# A nanobody against the helical face of a DUF7660 protein

The surface this nanobody covers is mostly helical, with a hydrophobic patch, a row of glutamates beside it and the N-terminus at one edge. It belongs to a DUF7660 domain-containing protein from Magnetospira sp. Nobody has measured binding here; every structure and outcome comes from a structure prediction model.

Target sequence: MSKMDEEAYFEVLHRLEEKVSSPEDLSEFVAFLEEGYLAGAWEEQDASEYVGGIQGVLNGLEGLCMNYGYEYPEQPSWAWFARILRVAFGHS

Starting nanobody: QLQLVESGGGLVQAGGSLRLSCTASGSTYSMGWFRQGPGKEREFVAVIVLKSGRIMYVDSVKGRFTISRDNAKNTLYLQMNSLKSEDTAVYYCAARSYDDLSARYWGKGTRVTVSS

Computed backbone of the complex, before any changes:
């Protein structure tokens, strides 16, 4: 994927992430996430690597919040579920 | 039961062009193309996510292939220019429906052969 196409993809992805507030929203977000993966927006990885990435995000959640300016989530949310899934793709 | 019907495949010399068509029997979340070359696994080529209008291509076809759509006919096109021998494959139309975004519906495929 070219640099310009990647920027456009991530712009839409972040906009979708901000609006995730239901299982239906999350399902649509995950579909968009997978389409970007197939198009090469993310580094290739197998299922074990991705699961390890999720664990890494959760283990370092406080640091992630500080690095990106997120409020630490005191309660689970659909939006945070989407964010964890997205960050896990990049946690290689 | 979403149905996808491809057409437009054929034999073309390297450097040539082809346009593939895929007509869907109903509305879709996304429509796109995969291909499977001889002895290879099926690989992603291109997709449009209809709600956002976002089009994405695999790097190997960027600048040579273009997706376009005729909404009135519910038809997706793949314009393939500057074809190379490595583009030889069976091209499959694929779609996701809002009925179940976890699954893809597949067409039967249309064969593209690029001769040198």
């Amino acid at each position: 994927m070219s640099k310009m196409d990647e920027e456009a993809y991530f712009e839409v992805l972040h906009r979708l992430e901000e609006k995730v507030s239901s299982p239906e929203d999350l399902s649509e977000f995950v579909a968009f996430l997978e389409e970007g993966y197939l198009a090469g927006a993310w580094e290739e990885q197998d299922a074990s690597e991705y699961v390890g990435g999720i664990q890494g995000v959760l283990n370092g959640l406080e640091g992630l919040c500080m690095n990106y300016g997120y409020e630490y989530p005191e309660q689970p949310s659909w939006a945070w579920f989407a964010r964890i899934l997205r960050v896990a793709f990049g946690h290689s | 039961q979403l149905q996808l019907v491809e057409s437009g495949g054929g034999l073309v010399q390297a450097g040539g062009s082809l346009r593939l068509s895929c007509t869907a029997s109903g509305s879709t979340y996304s429509m796109g193309w995969f291909r499977q070359g001889p002895g290879k696994e099926r690989e992603f080529v291109a997709v449009i996510v209809l709600k956002s209008g976002r089009i994405m291509y695999v790097d190997s076809v960027k600048g040579r292939f273009t997706i376009s759509r005729d909404n009135a006919k519910n038809t997706l096109y793949l314009q393939m220019n500057s074809l190379k021998s490595e583009d030889t494959a069976v091209y499959y139309c694929a779609a996701r429906s809002y009925d179940d975004l976890s699954a893809r519906y597949w067409g039967k495929g249309t064969r593209v052969t690029v001769s040198s």

Numbering is sequential along each chain and follows no antibody scheme. On the target, the patch includes A8, Y9, V12 and F32, and the glutamates are E28, E34 and E35. Each design in this ranked series makes one mutation in the incumbent, the best nanobody so far, and is compared with it.

## The CDR2 side of the interface

The first design, V49I, adds a carbon to a binder valine that rests against target F32. The prediction marks it as affinity-reducing, and the start remains the incumbent. The variant cannot be placed reliably on the target, so I can only suspect that there is little spare room here.

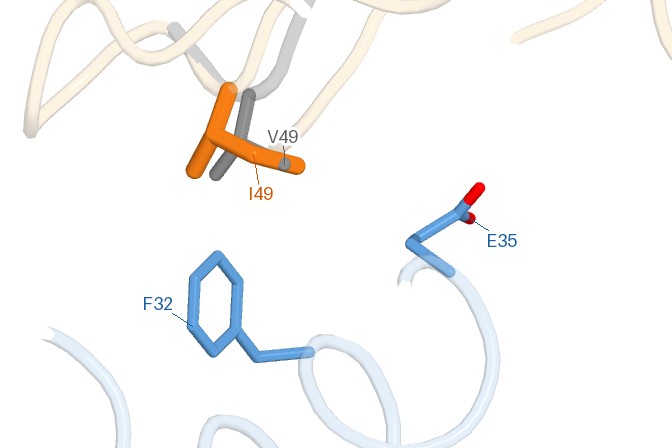
V49I beside target F32 and E35, with the old side chain gray, the new one orange and target residues blue. The close-ups each come from a single predicted structure, whose polar contacts are dashed; some don't hold up in repeat predictions, and the text doesn't count them.

M56Y puts a ring in place of a methionine that touches target M1, Y9, E35 and A39. What it does, basically, is reduce predicted binding, so methionine stays. No trustworthy arrangement of the complex emerges. A flexible chain probably fits among these neighbours more easily than a rigid ring.

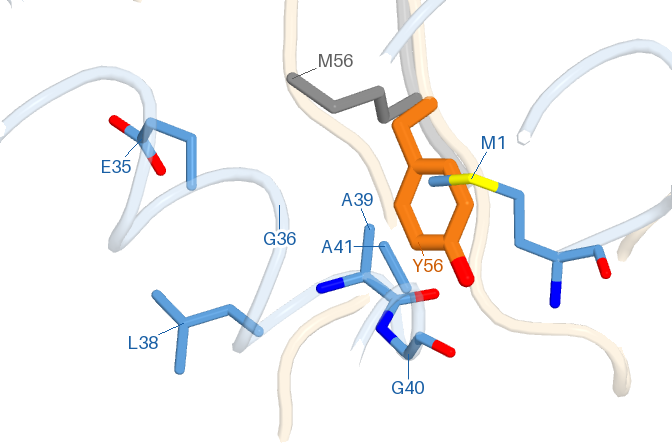
M56Y laid onto the earlier design's pose, near target M1, E35, L38 and A39.

K51G removes the side chain that forms a salt bridge with target E28. Modelling suggests poorer binding, and the lysine is kept. The binding geometry is uncertain, but glycine cannot supply the charge and may also loosen the loop.

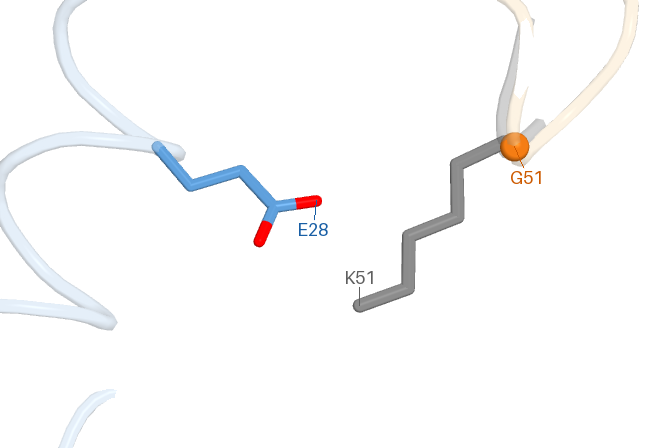
K51G laid onto the earlier design's pose, with target E28.

## CDR3 opposite the paired glutamates

Binder R96 forms salt bridges with target E34 and E35, and R96Y trades it for a neutral aromatic. This one is annotated as strongly affinity-reducing in the prediction and is dropped. The model settles on no dependable complex. Losing a positive charge opposite two carboxylates is the likely cost.

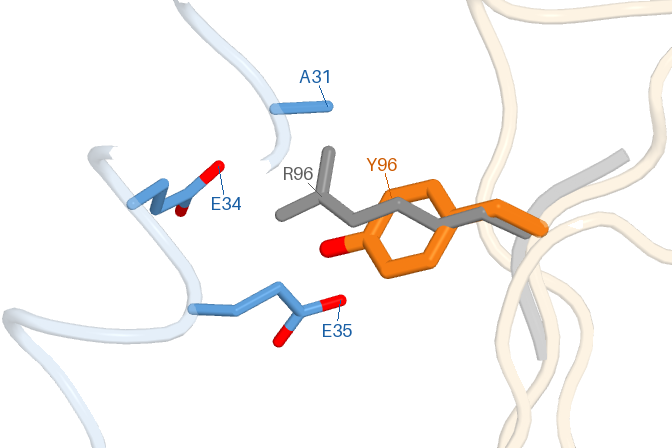
R96Y superposed on the earlier design's pose, with target A31, E34 and E35.

R96N replaces the same bridging arginine with a small polar amide. In essence, it cuts predicted binding sharply, and arginine stays. Again the placement is unreliable. Since a small residue fails too, tyrosine's bulk is unlikely to be the whole explanation.

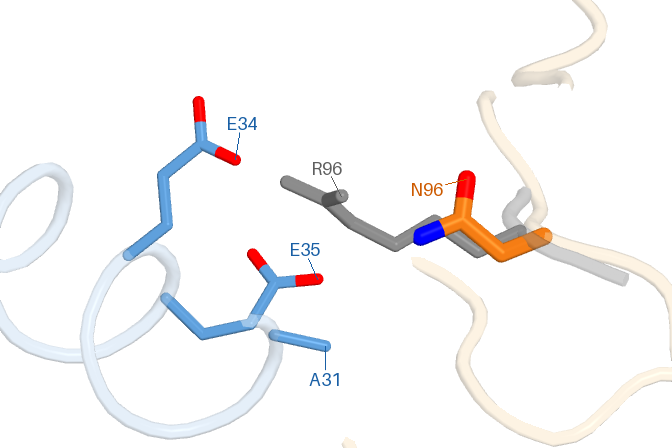
R96N superposed on the earlier design's pose, with target A31, E34 and E35.

R96H offers those two target glutamates an imidazole instead. Scoring it suggests far poorer binding, so the incumbent stands. There is no convincing structure to inspect, but histidine is short and mostly neutral, which fits the idea that this position needs a positive charge with some reach.

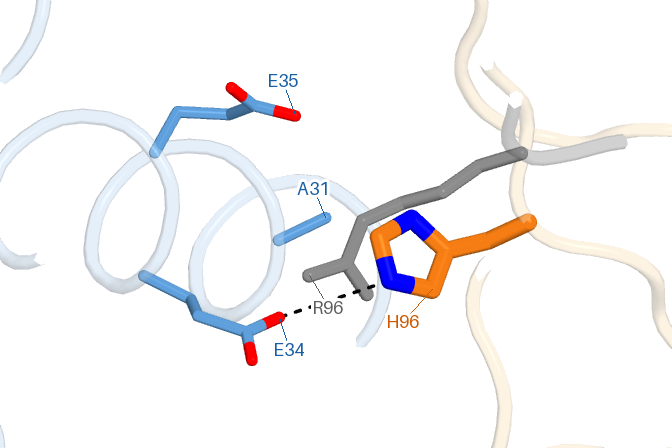
R96H with target A31, E34 and E35.

## The hydrophobic patch and its rim

Binder R54 lies against target A8 and F32 without forming a salt bridge, and R54L makes it a leucine. The computed verdict is strongly affinity-enhancing, and this design becomes the incumbent. L54 keeps both contacts and adds target Y9, while binder M56 picks up target G36. A compact hydrocarbon presumably suits this nonpolar surface better than a charged group that is costly to desolvate.

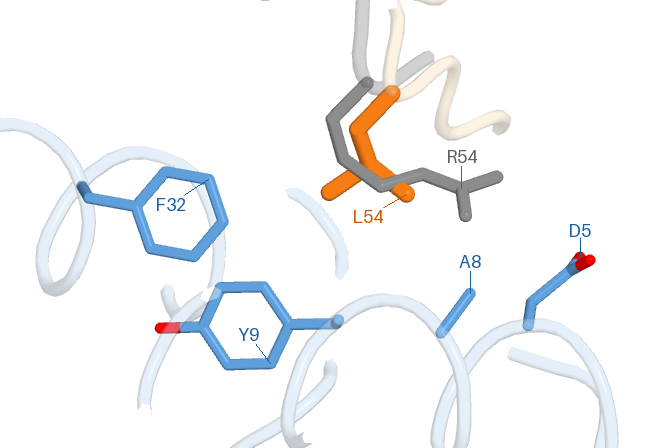
R54L among target D5, A8, Y9 and F32.

L54S swaps that leucine, with its contacts to target A8, Y9 and F32, for a small polar residue. Its basic effect is to lower predicted binding, so leucine is carried forward. Serine reaches only F32, and binder M56 loses target G36. Taken with the arginine result, this argues that the patch rewards nonpolar coverage.

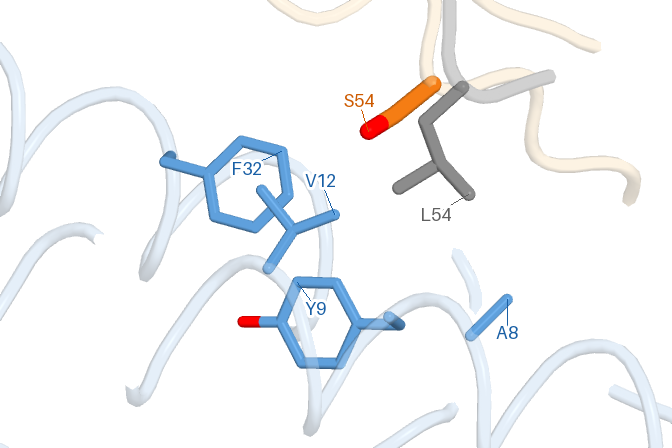
L54S with target A8, Y9, V12 and F32.

S52E lengthens a serine that touches target V12 and gives it a negative charge. The calculation suggests better binding, making this the new incumbent. E52 still meets V12 and forms a salt bridge with target R15, and binder Y57 gains a backbone hydrogen bond to target D5. These gains apparently outweigh the nearby like charge of target E28 and the loss of binder M56's contact with target G36.

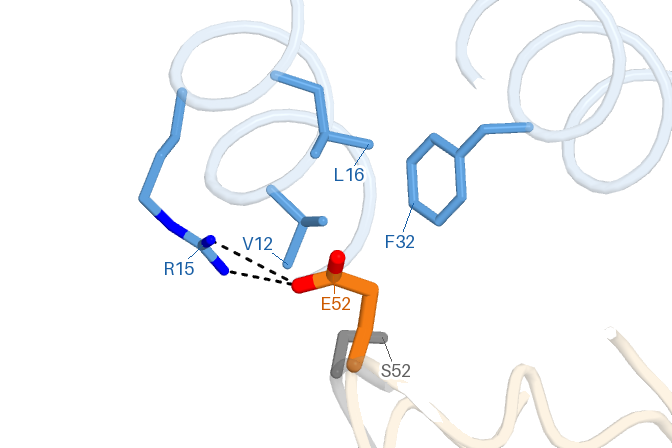
S52E with target V12, R15, L16 and F32.

## CDR1 and CDR3 along the acidic helix

Binder Y29 sits against target E28 and A31, and Y29K replaces its ring with a positively charged chain. The predicted label is strongly affinity-reducing, so tyrosine stays. Lysine only grazes E28. Binder K51 also loses its salt bridge to that glutamate, and binder V49 and Y57 lose their contacts with target E35 and D5, respectively. An acidic neighbourhood seems not to compensate for the missing ring.

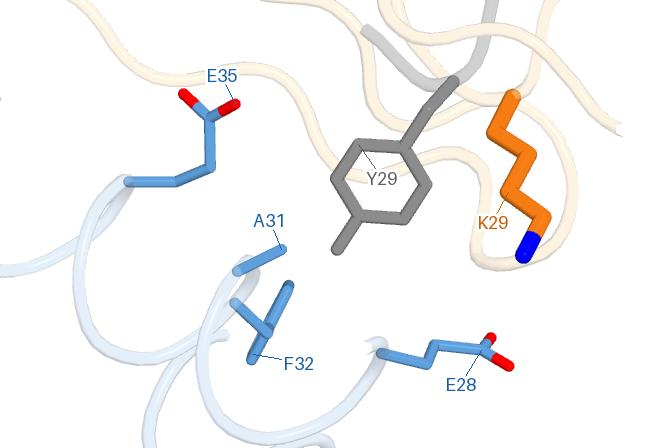
Y29K with target E28, A31, F32 and E35.

R96K keeps the charge of the arginine that bridges target E34 and E35, on a somewhat shorter chain. What it does is boost predicted binding, and it joins R54L and S52E in the incumbent. K96 pairs with E34 alone. Elsewhere, binder Y98 gains a hydrogen bond to target E28 and binder K62 loses one to target S2. Charge probably separates lysine from the three neutral replacements, though the contacts do not clearly explain its advantage over arginine.

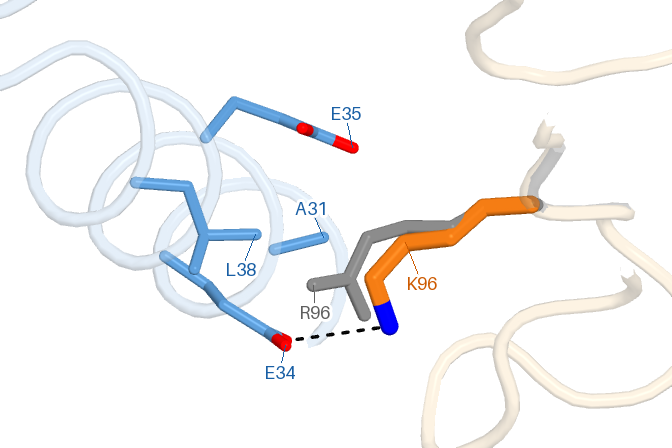
R96K with target A31, E34, E35 and L38.

Y29K comes up again in this background, where the tyrosine touches target A31 and hydrogen-bonds to the backbone of target F32. Modelling points to much poorer binding, and the mutation is set aside. Lysine now just brushes target S27. Despite a few new contacts elsewhere, binder E52 loses its bridge to target R15 and binder D59 lets go of target M1. In both backgrounds the changes spread well beyond the mutation, suggesting that the ring helps seat the nanobody.

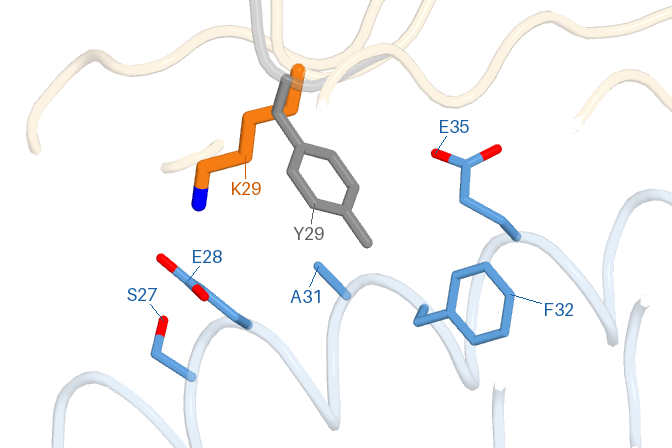
Y29K with target S27, E28, A31, F32 and E35.

Y98N shortens the tyrosine that leans on target E28 and hydrogen-bonds to it. The prediction classes it as affinity-neutral, and the incumbent is unchanged. N98 makes no persistent contact, while binder F34 meets target L38 and binder K62 regains its hydrogen bond to target S2. Either those additions compensate, or the tyrosine contributes little.

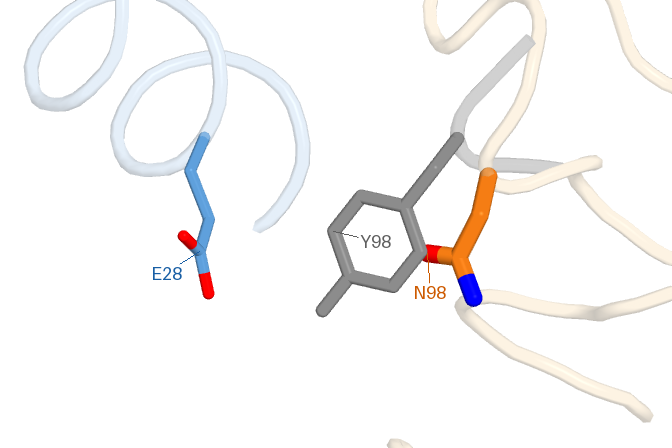
Y98N with target E28.

Y29F removes only the hydroxyl from the tyrosine that contacts target A31 and the backbone of target F32. Basically, it leaves predicted binding about as it was, so the incumbent keeps tyrosine. Phenylalanine lies against both A31 and F32 without the hydrogen bond. Binder S30 and L101 add contacts, while binder Y98 loses its bond to target E28. Set beside the lysine designs, this suggests that the ring matters more than its hydroxyl.

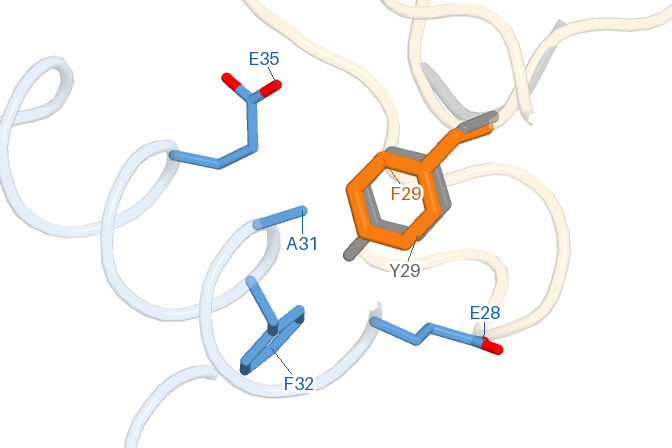
Y29F with target E28, A31, F32 and E35.

Next door, binder S30 hydrogen-bonds to target E35, and S30H puts an imidazole there. Scoring predicts far weaker binding, and serine is retained. Histidine touches target A31 and E35 but makes no hydrogen bond. Binder Y29 loses its bond to target F32, and binder M56 leaves target E35 and A39 as new contacts appear near the target's N-terminus. I read this as a bulky residue nudging the interface out of place.

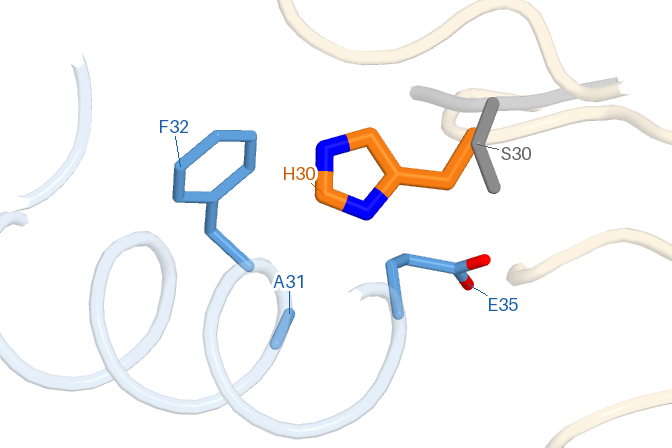
S30H with target A31, F32 and E35.

S30M exchanges the same serine, the partner of target E35, for a flexible nonpolar chain. The computed annotation is strongly affinity-reducing, and it is not kept. Methionine rests on E35 without the hydrogen bond, while binder K62 trades packing against target D5 for a bond to target S2. With so little else changing, the missing hydroxyl and extra bulk are the likely causes.

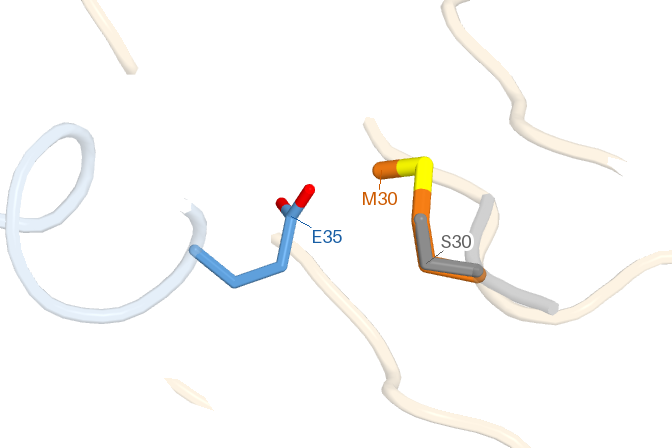
S30M with target E35.

Y98L puts an aliphatic residue where tyrosine contacts target E28. In effect, predicted binding stays about where it was, and so does the incumbent. Leucine finds no lasting partner. Binder F34 and K62 gain the same contacts as with asparagine, binder K51 packs against E28, and binder M56 loses target E35. Two quite different replacements are tolerated, so position 98 looks peripheral.

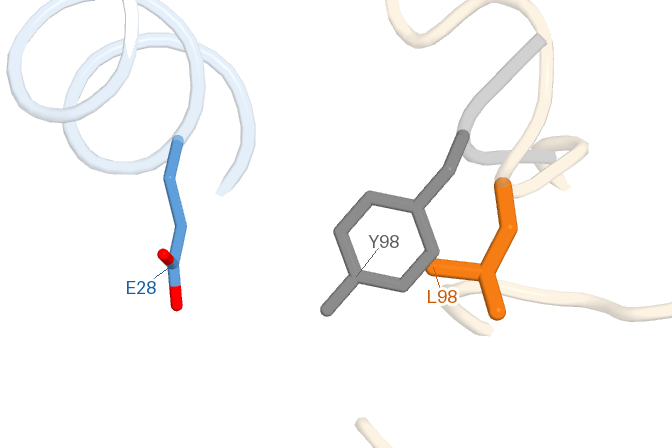
Y98L with target E28.

S30Q replaces the serine that bonds to target E35 with a longer side chain that can also donate hydrogen bonds. The model suggests much poorer binding, and serine stays. The variant has no reliable docked position, so its contacts cannot be read. All three replacements here are larger than serine, and polarity alone appears not to be enough.

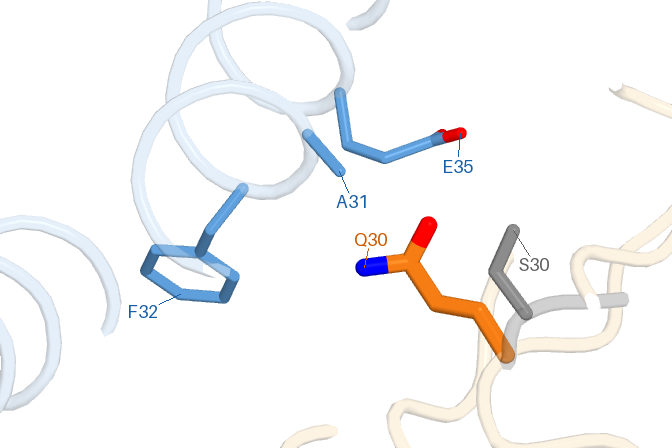
S30Q with target A31, F32 and E35.

L101V trims a leucine that lies against target E28 and A31. It registers as affinity-reducing in the prediction, and leucine is kept. Valine has no consistent contact with the target, and binder Y98 loses its hydrogen bond to E28, although binder S30, F34 and K62 gain contacts. The shorter chain probably cannot reach the helix.

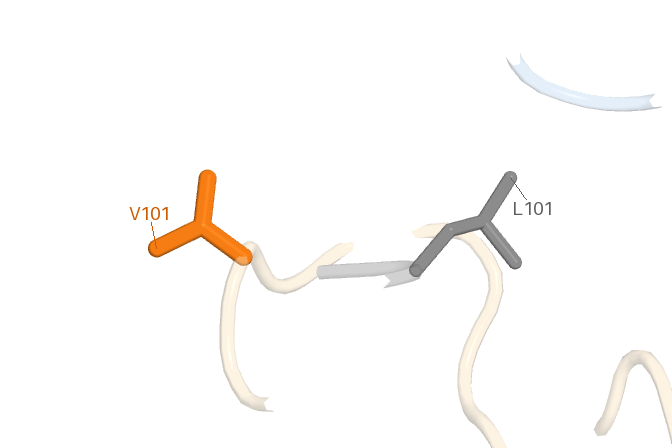
L101V, with the old binder laid onto the new pose and no target residue close enough to draw.

## The interface as a whole

The best design overall carries S52E, R54L and R96K. It ranks far above the start, and its interface is predicted with confidence.

Final nanobody: QLQLVESGGGLVQAGGSLRLSCTASGSTYSMGWFRQGPGKEREFVAVIVLKEGLIMYVDSVKGRFTISRDNAKNTLYLQMNSLKSEDTAVYYCAAKSYDDLSARYWGKGTRVTVSS

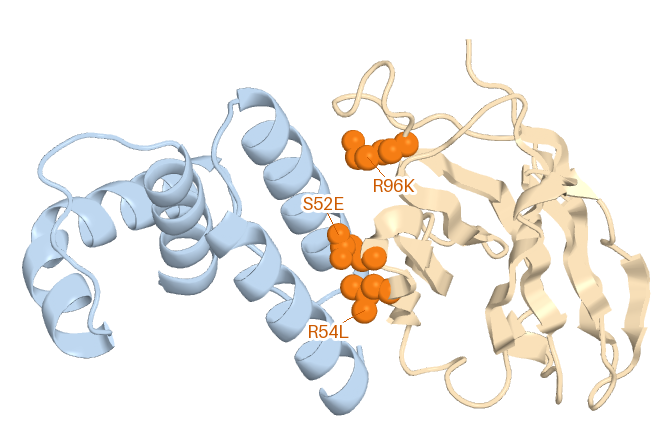
The final complex, with the target pale blue, the binder pale orange and the side chains changed by S52E, R54L and R96K as orange spheres.

Over the target's hydrophobic patch, the predictions favor nonpolar side chains of closely matched size. Leucine at binder position 54 covers target A8, Y9 and F32, supported by binder V49 and a flexible M56. At the rim, they favor a glutamate at binder position 52 that can reach target R15.

Along the acidic helix, they favor long, positively charged side chains at binder positions 51 and 96, facing target E28 and E34, with lysine preferred to arginine at 96. The same helix calls for an aromatic ring at binder position 29, a small serine at 30 to hydrogen-bond with target E35, and the reach of leucine at 101. Position 98 is tolerant. Binder F44, D59, K62 and R104 also contact the target in the model, but no mutation tests their importance.

The changes to avoid, on these predictions, are added bulk at binder positions 30, 49 and 56, loss of charge at 51 or 96, a polar or charged residue at 54, and a shorter chain at 101. Lysine at 29 belongs with them: even beside the target's glutamates, a positive charge is a poor predicted substitute for a well-seated ring.